Researcher: The target is a PilT protein domain protein: MRLLLDTHALAWAVGAPQLLSRRALALLSEPQHTLLVSPVSLWEMSIKYRAGRWPEVAPFVDEQQYTAFAKRLGLEELPIRIPHARLAGQFDTEHKDPFDRLLAAQALLEGVPLVSKDPALSTFPVAIEW

The starting binder is a nanobody: DVQLVESGGGLVQPGGSLRLSCAASGFTSRILAMGWFRQAPGKEREFIGAINLVHDFTFYAVSVKGRFTISRDNSKNTLYLQMNSLRPEDTAVYYCAAFTLDEDTDEPSSYWGQGTLVTVSS

Co-folded model of the target and the binder:
């Protein structure tokens, strides 16, 4: 099963697994699952880390640390493509966060569920797991 | 019953090394992560590094990466912090923490030791 992690689910999977739901923890711990990471989550983390607003994501902005835990979790990059970016801009919804819109577009077009605690993402036509 | 007991703190010169230990006992819930934090006088508590026990890897704050190393001895249920190349700004009370998730209620809990003082001065 291929699962796209939203930015907070990714951060918690690495640095605070006790903040995942029991279901999310089980999904992310299953060795048969492929855990997908969007570059947009790393962009969001880098912005917030540089601004001093999210110090807990420091390991994600360190290339050596990222490579090490990505291997341990089995993280696979889900590249952003033009169709993802086009759809993200065109969603007919009030949700304005560009990071969330791009994650939703990737999940929808790749046919994978999005692992997220955020109820606001339910406005997108994607399967949400939590 | 749940206890985290830090030891190994003390006085050390700049550039020196020190090894902290944290003995864990009495836990009935699954521990998902353990880590080290520090608090200097007049400052907020600062994250140092941790081990993710779900996928078995360590990670560190930028301020200590490359100088500090976390390891664990399962046979003694002990978490270690090896601190090298110590600087005066590393002076703080160092705390061990453990983070659990209650499998029946999904309630996260954190447990903290009493701390051990590390002083780095010439």
């Amino acid at each position: 099963m291929r699962l796209l992690l939203d930015t907070h689910a990714l951060a918690w999977a690495v640095g605070a697994p006790q903040l995942l739901s029991r279901r999310a923890l089980a999904l992310l711990s299953e060795p048969q699952h492929t855990l997908l990471v969007s570059p947009v989550s790393l962009w969001e983390m880098s912005i917030k880390y540089r601004a001093g607003r999210w110090p807990e994501v420091a390991p994600f902005v360190d290339e050596q640390q990222y490579t090490a835990f990505a291997k341990r979790l089995g993280l696979e990059e889900l590249p952003i493509r033009i169709p993802h970016a086009r759809l993200a801009g065109q969603f007919d919804t009030e949700h304005k966060d560009p990071f969330d819109r791009l994650l939703a577009a990737q999940a929808l077009l790749e046919g994978v569920p999005l692992v997220s605690k955020d109820p606001a993402l339910s406005t997108f036509p994607v399967a949400i797991e939590w | 019953d749940v206890q985290l007991v830090e030891s190994g703190g003390g006085l050390v010169q700049p550039g020196g090394s020190l090894r902290l230990s944290c003995a864990a006992s009495g836990f009935t819930s699954r521990i998902l992560a353990m880590g080290w934090f520090r608090q200097a006088p007049g400052k907020e508590r600062e994250f140092i590094g941790a081990i993710n026990l779900v996928h078995d890897f360590t990670f560190y704050a930028v301020s200590v990466k490359g100088r500090f190393t976390i390891s664990r001895d399962n046979s003694k249920n002990t978490l270690y912090l090896q601190m090298n190349s110590l600087r005066p700004e590393d002076t703080a009370v160092y705390y061990c923490a453990a983070f659990t998730l209650d499998e029946d209620t999904d309630e996260p809990s954190s447990y903290w030791g009493q701390g051990t003082l590390v002083t780095v001065s010439s």

Where do they meet?

Modeller: At a mostly helical site. The binder's CDR1 lies against target Pro17, Gln18 and Leu25. CDR2 covers a hydrophobic patch including target Val14, Phe69 and Leu73, while CDR3 meets target Gln18, Leu19 and Arg22. Numbering is sequential along each chain, not an antibody scheme. All structures and binding effects here come from computation, not measurement.

Researcher: Could mutating the binder's phenylalanine 57 to valine give it a tighter hold?

Modeller: No, the predicted hold is looser. In CDR2, Phe57 rests against target Val14, Phe69, Arg72 and Leu73. Valine reaches only Phe69 and Arg72, which suggests it is too small to cover the patch. Phe57 stays.

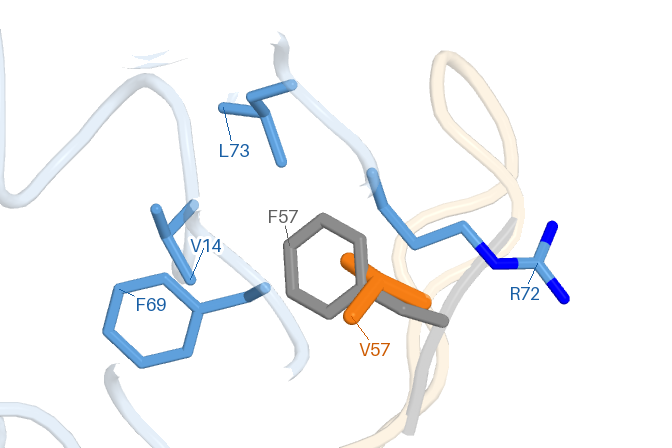
Phenylalanine 57 (gray) to valine (orange), with target Val14, Phe69, Arg72 and Leu73 in blue. Each close-up shows one of several predicted models, with close polar atoms joined by dashes; the description keeps to bonds found in a majority of the models.

Researcher: True or false: histidine 55 to tyrosine changes binding very little.

Modeller: False; predicted binding improves greatly, and this variant becomes the baseline. Both CDR2 residues hydrogen-bond to the target's Leu28 backbone and touch its Leu73. Elsewhere, binder Leu101 gains contact with target Arg22. The larger ring may fit better, but the contacts hardly explain so large a gain.

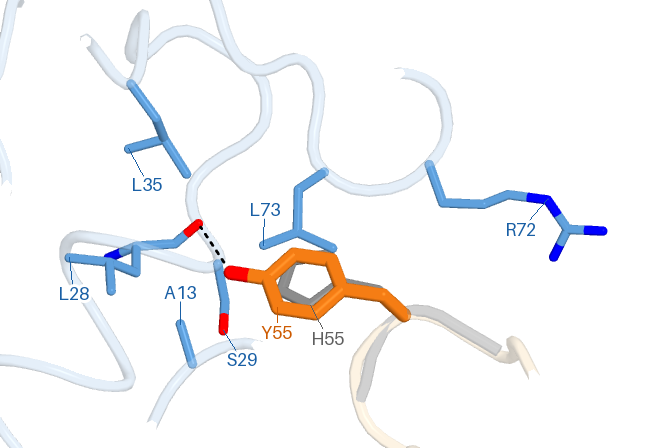
Histidine 55 to tyrosine, with target Leu28, Arg72 and Leu73.

Researcher: Is valine 54 to arginine likely to hurt the interaction?

Modeller: Yes, it is predicted to hurt badly, so Val54 stays. This CDR2 valine nestles against target Pro17 and Leu25. A long, charged side chain probably suits that nonpolar spot poorly, though the variant cannot be placed reliably.

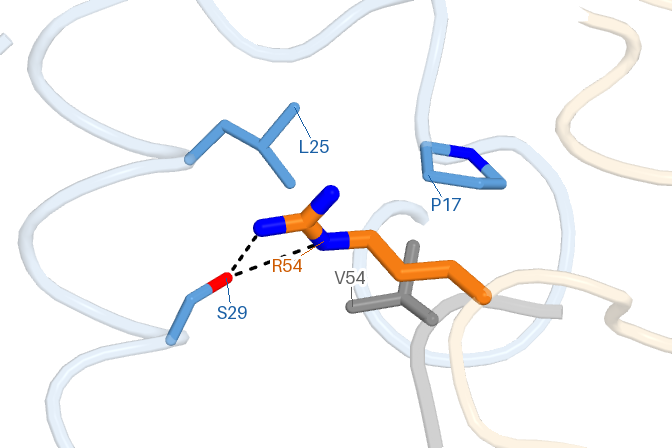
Valine 54 to arginine, with target Pro17, Leu25 and Ser29.

Researcher: Is binding gained or reduced with proline 108 to leucine?

Modeller: Sharply reduced in the prediction, and the baseline stands. Pro108 in CDR3 lies against target Gln18 and Leu19. Its rigid ring may steady the loop, but the leucine variant's placement is too uncertain to show what changes.

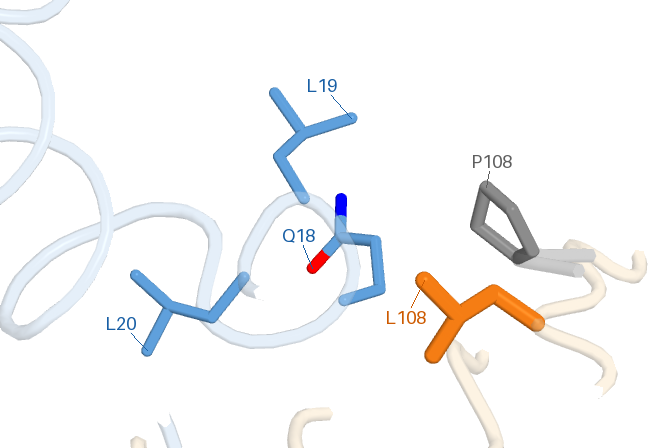
Proline 108 to leucine, with target Gln18, Leu19 and Leu20.

Researcher: Could phenylalanine 59 to glutamine tighten the hold?

Modeller: No, the modelled hold is far looser, so Phe59 remains. Its ring, in CDR2, meets target Gly15 and Pro59. Glutamine yields no trustworthy arrangement; presumably a flexible, polar side chain cannot replace that flat, nonpolar face.

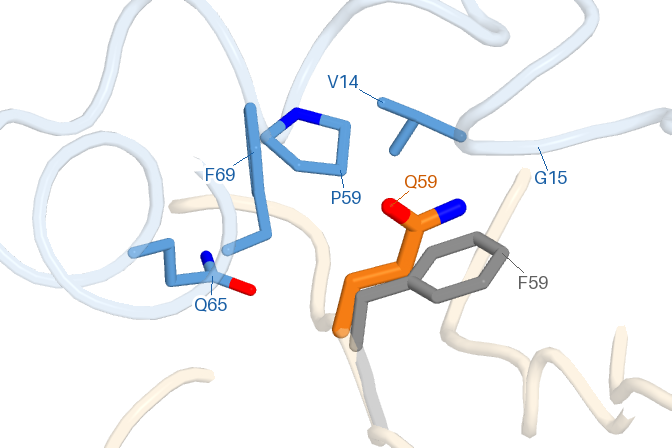
Phenylalanine 59 to glutamine, with target Val14, Gly15 and Pro59.

Researcher: True or false: aspartate 102 to lysine makes little difference to binding.

Modeller: True, according to the prediction. Asp102 in CDR3 only grazes target Arg22. With lysine, the backbones of binder residues 102 and 105 hydrogen-bond to that arginine. Placing like charges close together may offset those bonds. The mutation is not kept.

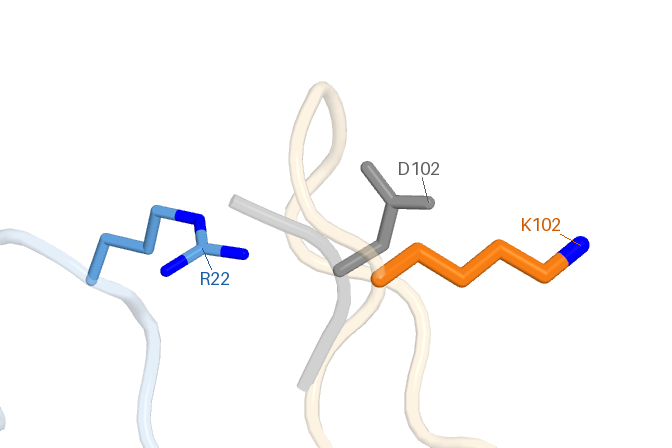
Aspartate 102 to lysine, with target Arg22.

Researcher: Is aspartate 106 to tryptophan likely to hurt?

Modeller: Yes, weaker binding is expected, so Asp106 stays. This CDR3 aspartate forms a salt bridge with target Arg22. Tryptophan instead hydrogen-bonds to the target's Leu20 backbone and touches its Ser21, Arg22 and Leu25. Binder Leu32, Ala33 and Leu101 also lose contacts, so the ring seems to unsettle its neighbours besides removing the charge.

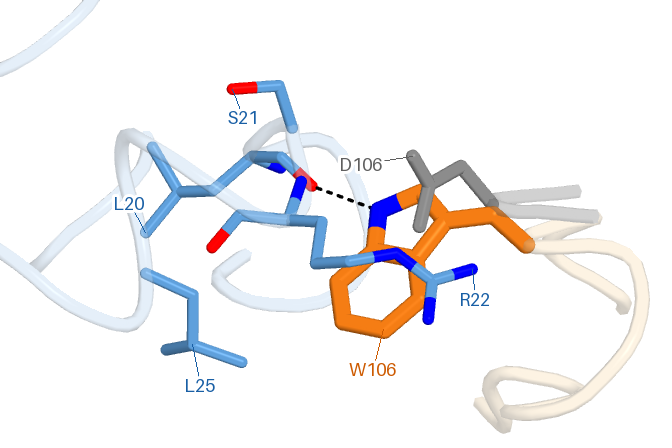
Aspartate 106 to tryptophan, with target Leu20, Ser21, Arg22 and Leu25.

Researcher: Does phenylalanine 59 to valine gain binding or reduce it?

Modeller: It greatly reduces computed binding and is dropped. Valine keeps target Pro59 but trades Gly15 for Phe69. Binder Leu32 also loses target Leu25, and binder Leu101 loses target Arg22. Alongside the glutamine variant, this suggests that the ring's size and shape matter, beyond being hydrophobic.

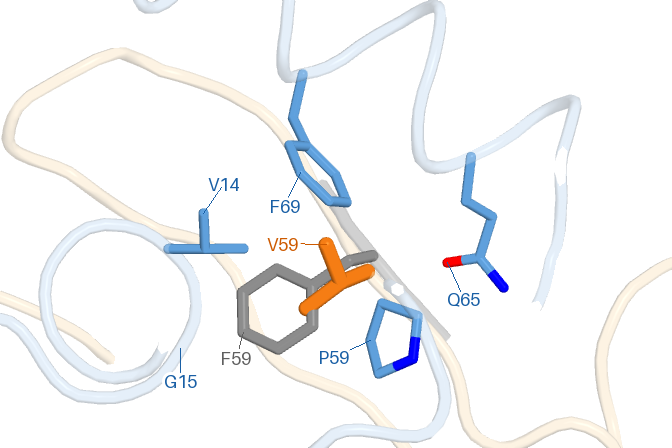
Phenylalanine 59 to valine, with target Gly15, Pro59 and Phe69.

Researcher: Could phenylalanine 99 to valine give a tighter hold?

Modeller: No, a looser one is predicted, and Phe99 stays. Either residue touches target Gln18 from CDR3, but with valine, binder Leu101 parts from target Arg22 and binder Pro108 from target Leu19. The short, branched side chain may support the loop less well.

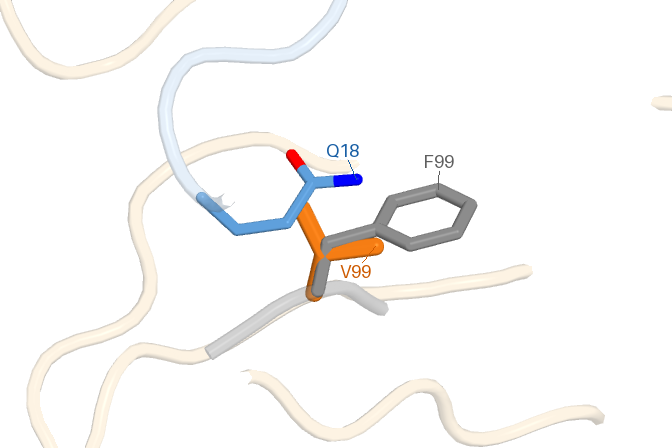
Phenylalanine 99 to valine, with target Gln18.

Researcher: True or false: valine 54 to tyrosine leaves binding close to the baseline.

Modeller: False; predicted binding deteriorates severely, so valine is retained. Tyrosine keeps touching target Leu25 and hydrogen-bonds to its backbone and to target Ser29, but leaves Pro17. Binder Leu32 and Leu101 lose contacts too. Since arginine also fares badly, the position probably needs something compact.

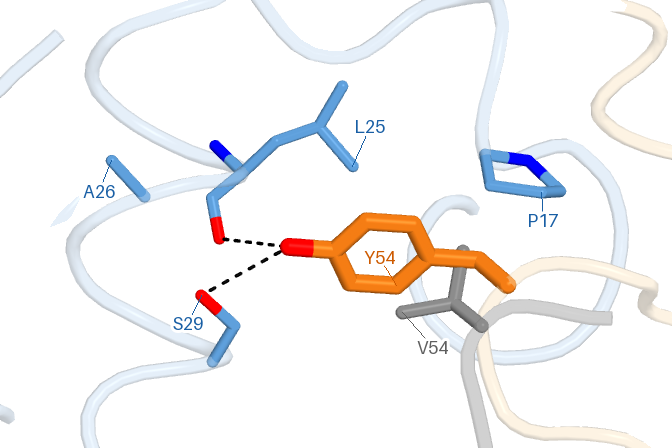
Valine 54 to tyrosine, with target Pro17, Leu25 and Ser29.

Researcher: Is leucine 101 to lysine likely to harm the interaction?

Modeller: No, it is predicted to help, and it joins the baseline. Leu101 in CDR3 leans on target Arg22. Lysine instead lies along target Gln18 and hydrogen-bonds to the backbones of Gln18 and Leu20. Its amino group is a good donor for carbonyl oxygens, which plausibly explains the gain.

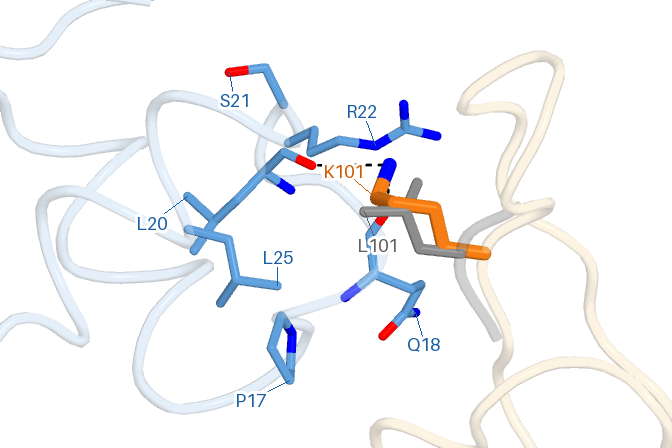
Leucine 101 to lysine, with target Gln18, Leu20 and Arg22.

Researcher: Is binding gained or reduced with glutamate 103 to aspartate?

Modeller: Neither; modelled binding is about the same, and Glu103 stays. Both CDR3 residues bond to target Arg22 through their own backbone, so side-chain length probably matters little. Binder Phe59 picks up target Val14 without evident benefit.

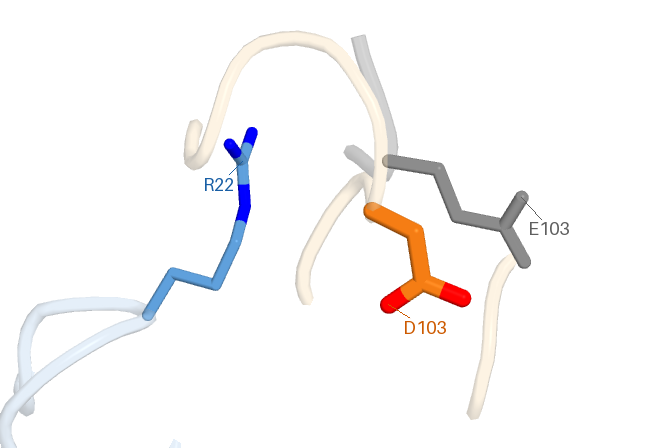
Glutamate 103 to aspartate, with target Arg22.

Researcher: Could phenylalanine 99 to glutamine strengthen the hold?

Modeller: No, the predicted hold stays similar, and the baseline is unchanged. Glutamine preserves the contact with target Gln18 and adds a hydrogen bond to it. An aromatic ring thus seems optional here; glutamine may compensate with reach or polarity that valine lacks.

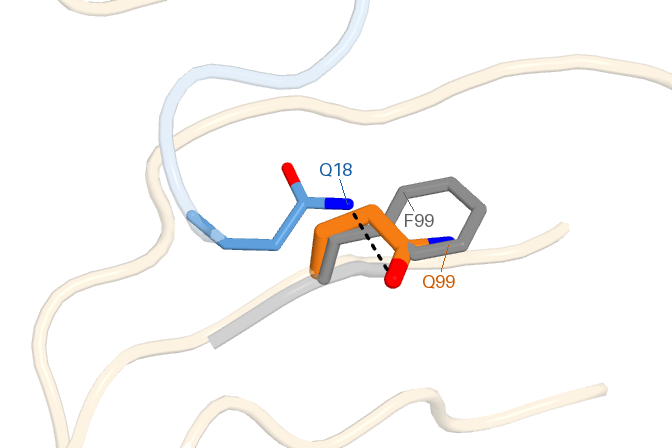
Phenylalanine 99 to glutamine, with target Gln18.

Researcher: True or false: tyrosine 55 to glutamate changes binding very little.

Modeller: False; computed binding falls steeply, so Tyr55 remains. Tyrosine bonds to the target's Leu28 backbone and rests on its Leu73. The glutamate variant has no dependable structure, but a carboxylate cannot donate a hydrogen bond and is probably unwelcome beside leucine.

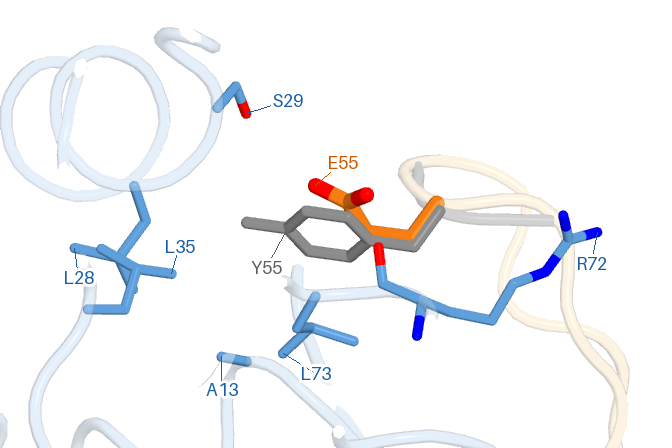
Tyrosine 55 to glutamate, laid onto the earlier design's pose, with target Leu28, Arg72 and Leu73.

Researcher: Is alanine 33 to lysine likely to hurt?

Modeller: No, it is expected to help, and this variant becomes the baseline. Ala33 in CDR1 touches target Pro17. Lysine keeps that contact and adds a hydrogen bond to the target's Gly15 backbone, while the backbone of binder Asp104 bonds to target Arg22. Again, a long donor reaching the target's backbone seems useful.

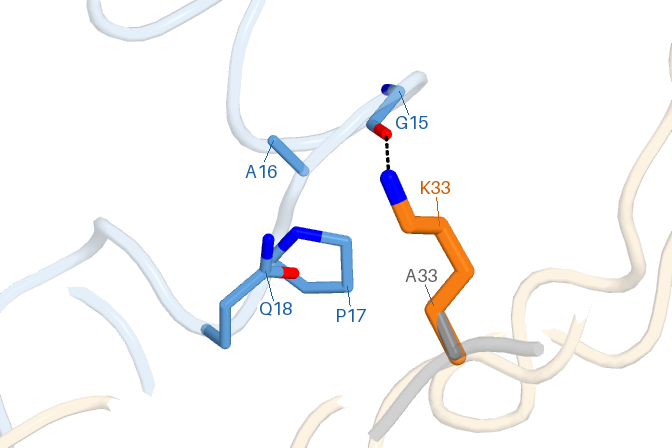
Alanine 33 to lysine, with target Gly15 and Pro17.

Researcher: On this baseline, is binding gained or reduced with proline 108 to leucine?

Modeller: Reduced, though the predicted loss is smaller than before. Leucine keeps target Gln18 but misses Leu19. Binder Asp106 loses its contact with target Ser21 and its bond to the Arg22 backbone, although binder Asn52 gains target Pro17. That fits a loop-shaping role for proline, which stays.

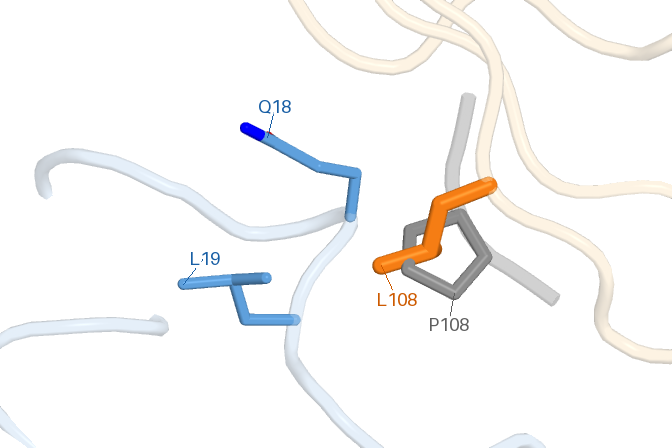
Proline 108 to leucine, with target Gln18 and Leu19.

Researcher: Could tyrosine 55 to asparagine give a tighter hold?

Modeller: No, the modelled hold loosens, and tyrosine is kept. Asparagine still touches target Leu73, and its backbone bonds to target Arg72, but the bond to Leu28 disappears. Other contacts shift, with binder Phe57 trading target Leu73 for Ala68. Asparagine may be too short to reach where histidine and tyrosine do.

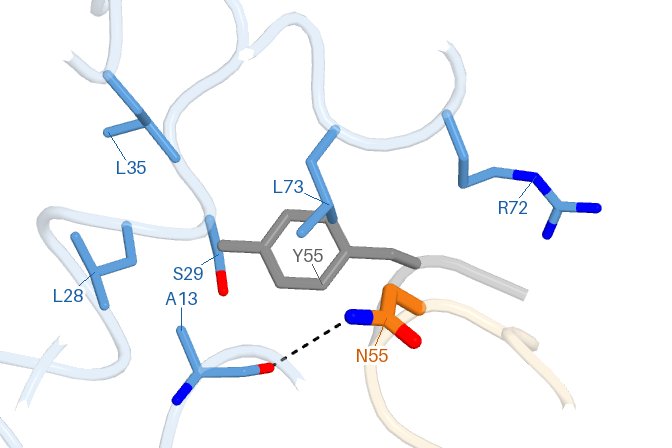
Tyrosine 55 to asparagine, with target Leu28, Arg72 and Leu73.

Researcher: True or false: lysine 101 to glutamine has little effect on binding.

Modeller: True in the prediction, so Lys101 stays. Glutamine loses the packing against target Gln18 but keeps the bonds to the Gln18 and Leu20 backbones, and binder Tyr55 gains contact with target Arg72. Hydrogen-bond donation appears to matter more here than charge.

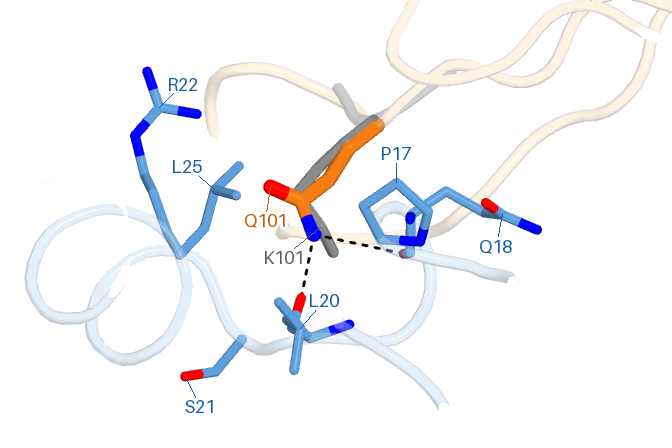
Lysine 101 to glutamine, with target Gln18 and Leu20.

Researcher: Which design is best overall?

Modeller: The one combining histidine 55 to tyrosine, leucine 101 to lysine and alanine 33 to lysine. It is predicted to bind far better than the start, with a confidently modelled interface: DVQLVESGGGLVQPGGSLRLSCAASGFTSRILKMGWFRQAPGKEREFIGAINLVYDFTFYAVSVKGRFTISRDNSKNTLYLQMNSLRPEDTAVYYCAAFTKDEDTDEPSSYWGQGTLVTVSS

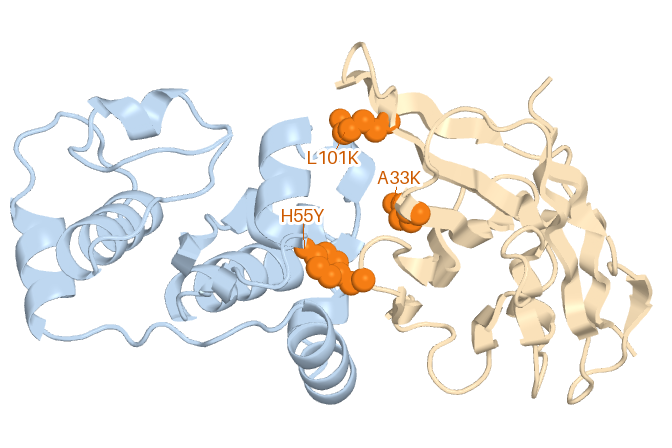
The final complex, with the target pale blue, the binder pale orange and side chains that differ from the start as orange spheres.

Researcher: What does this target want from a binder?

Modeller: The predictions favor a closely fitted CDR2 on the hydrophobic patch: compact valine at 54, tyrosine at 55, and phenylalanines at 57 and 59. They also favor long hydrogen-bond donors that reach the target's backbone, namely lysine at 33 and lysine or glutamine at 101. In CDR3, Asp106 and Pro108 are preferred, while 99 accepts phenylalanine or glutamine, and 102 and 103 tolerate the mutations tried. Binder Asn52, Asp56, Tyr60 and Lys65 supply polar contacts whose importance is untested.

The predictions argue against bulk at binder positions 54 and 106, valine at 57, 59 or 99, leucine at 108, and replacing the rings at 55 or 59 with nonaromatic polar side chains. Extra hydrogen bonds appear to help only when the surrounding packing survives.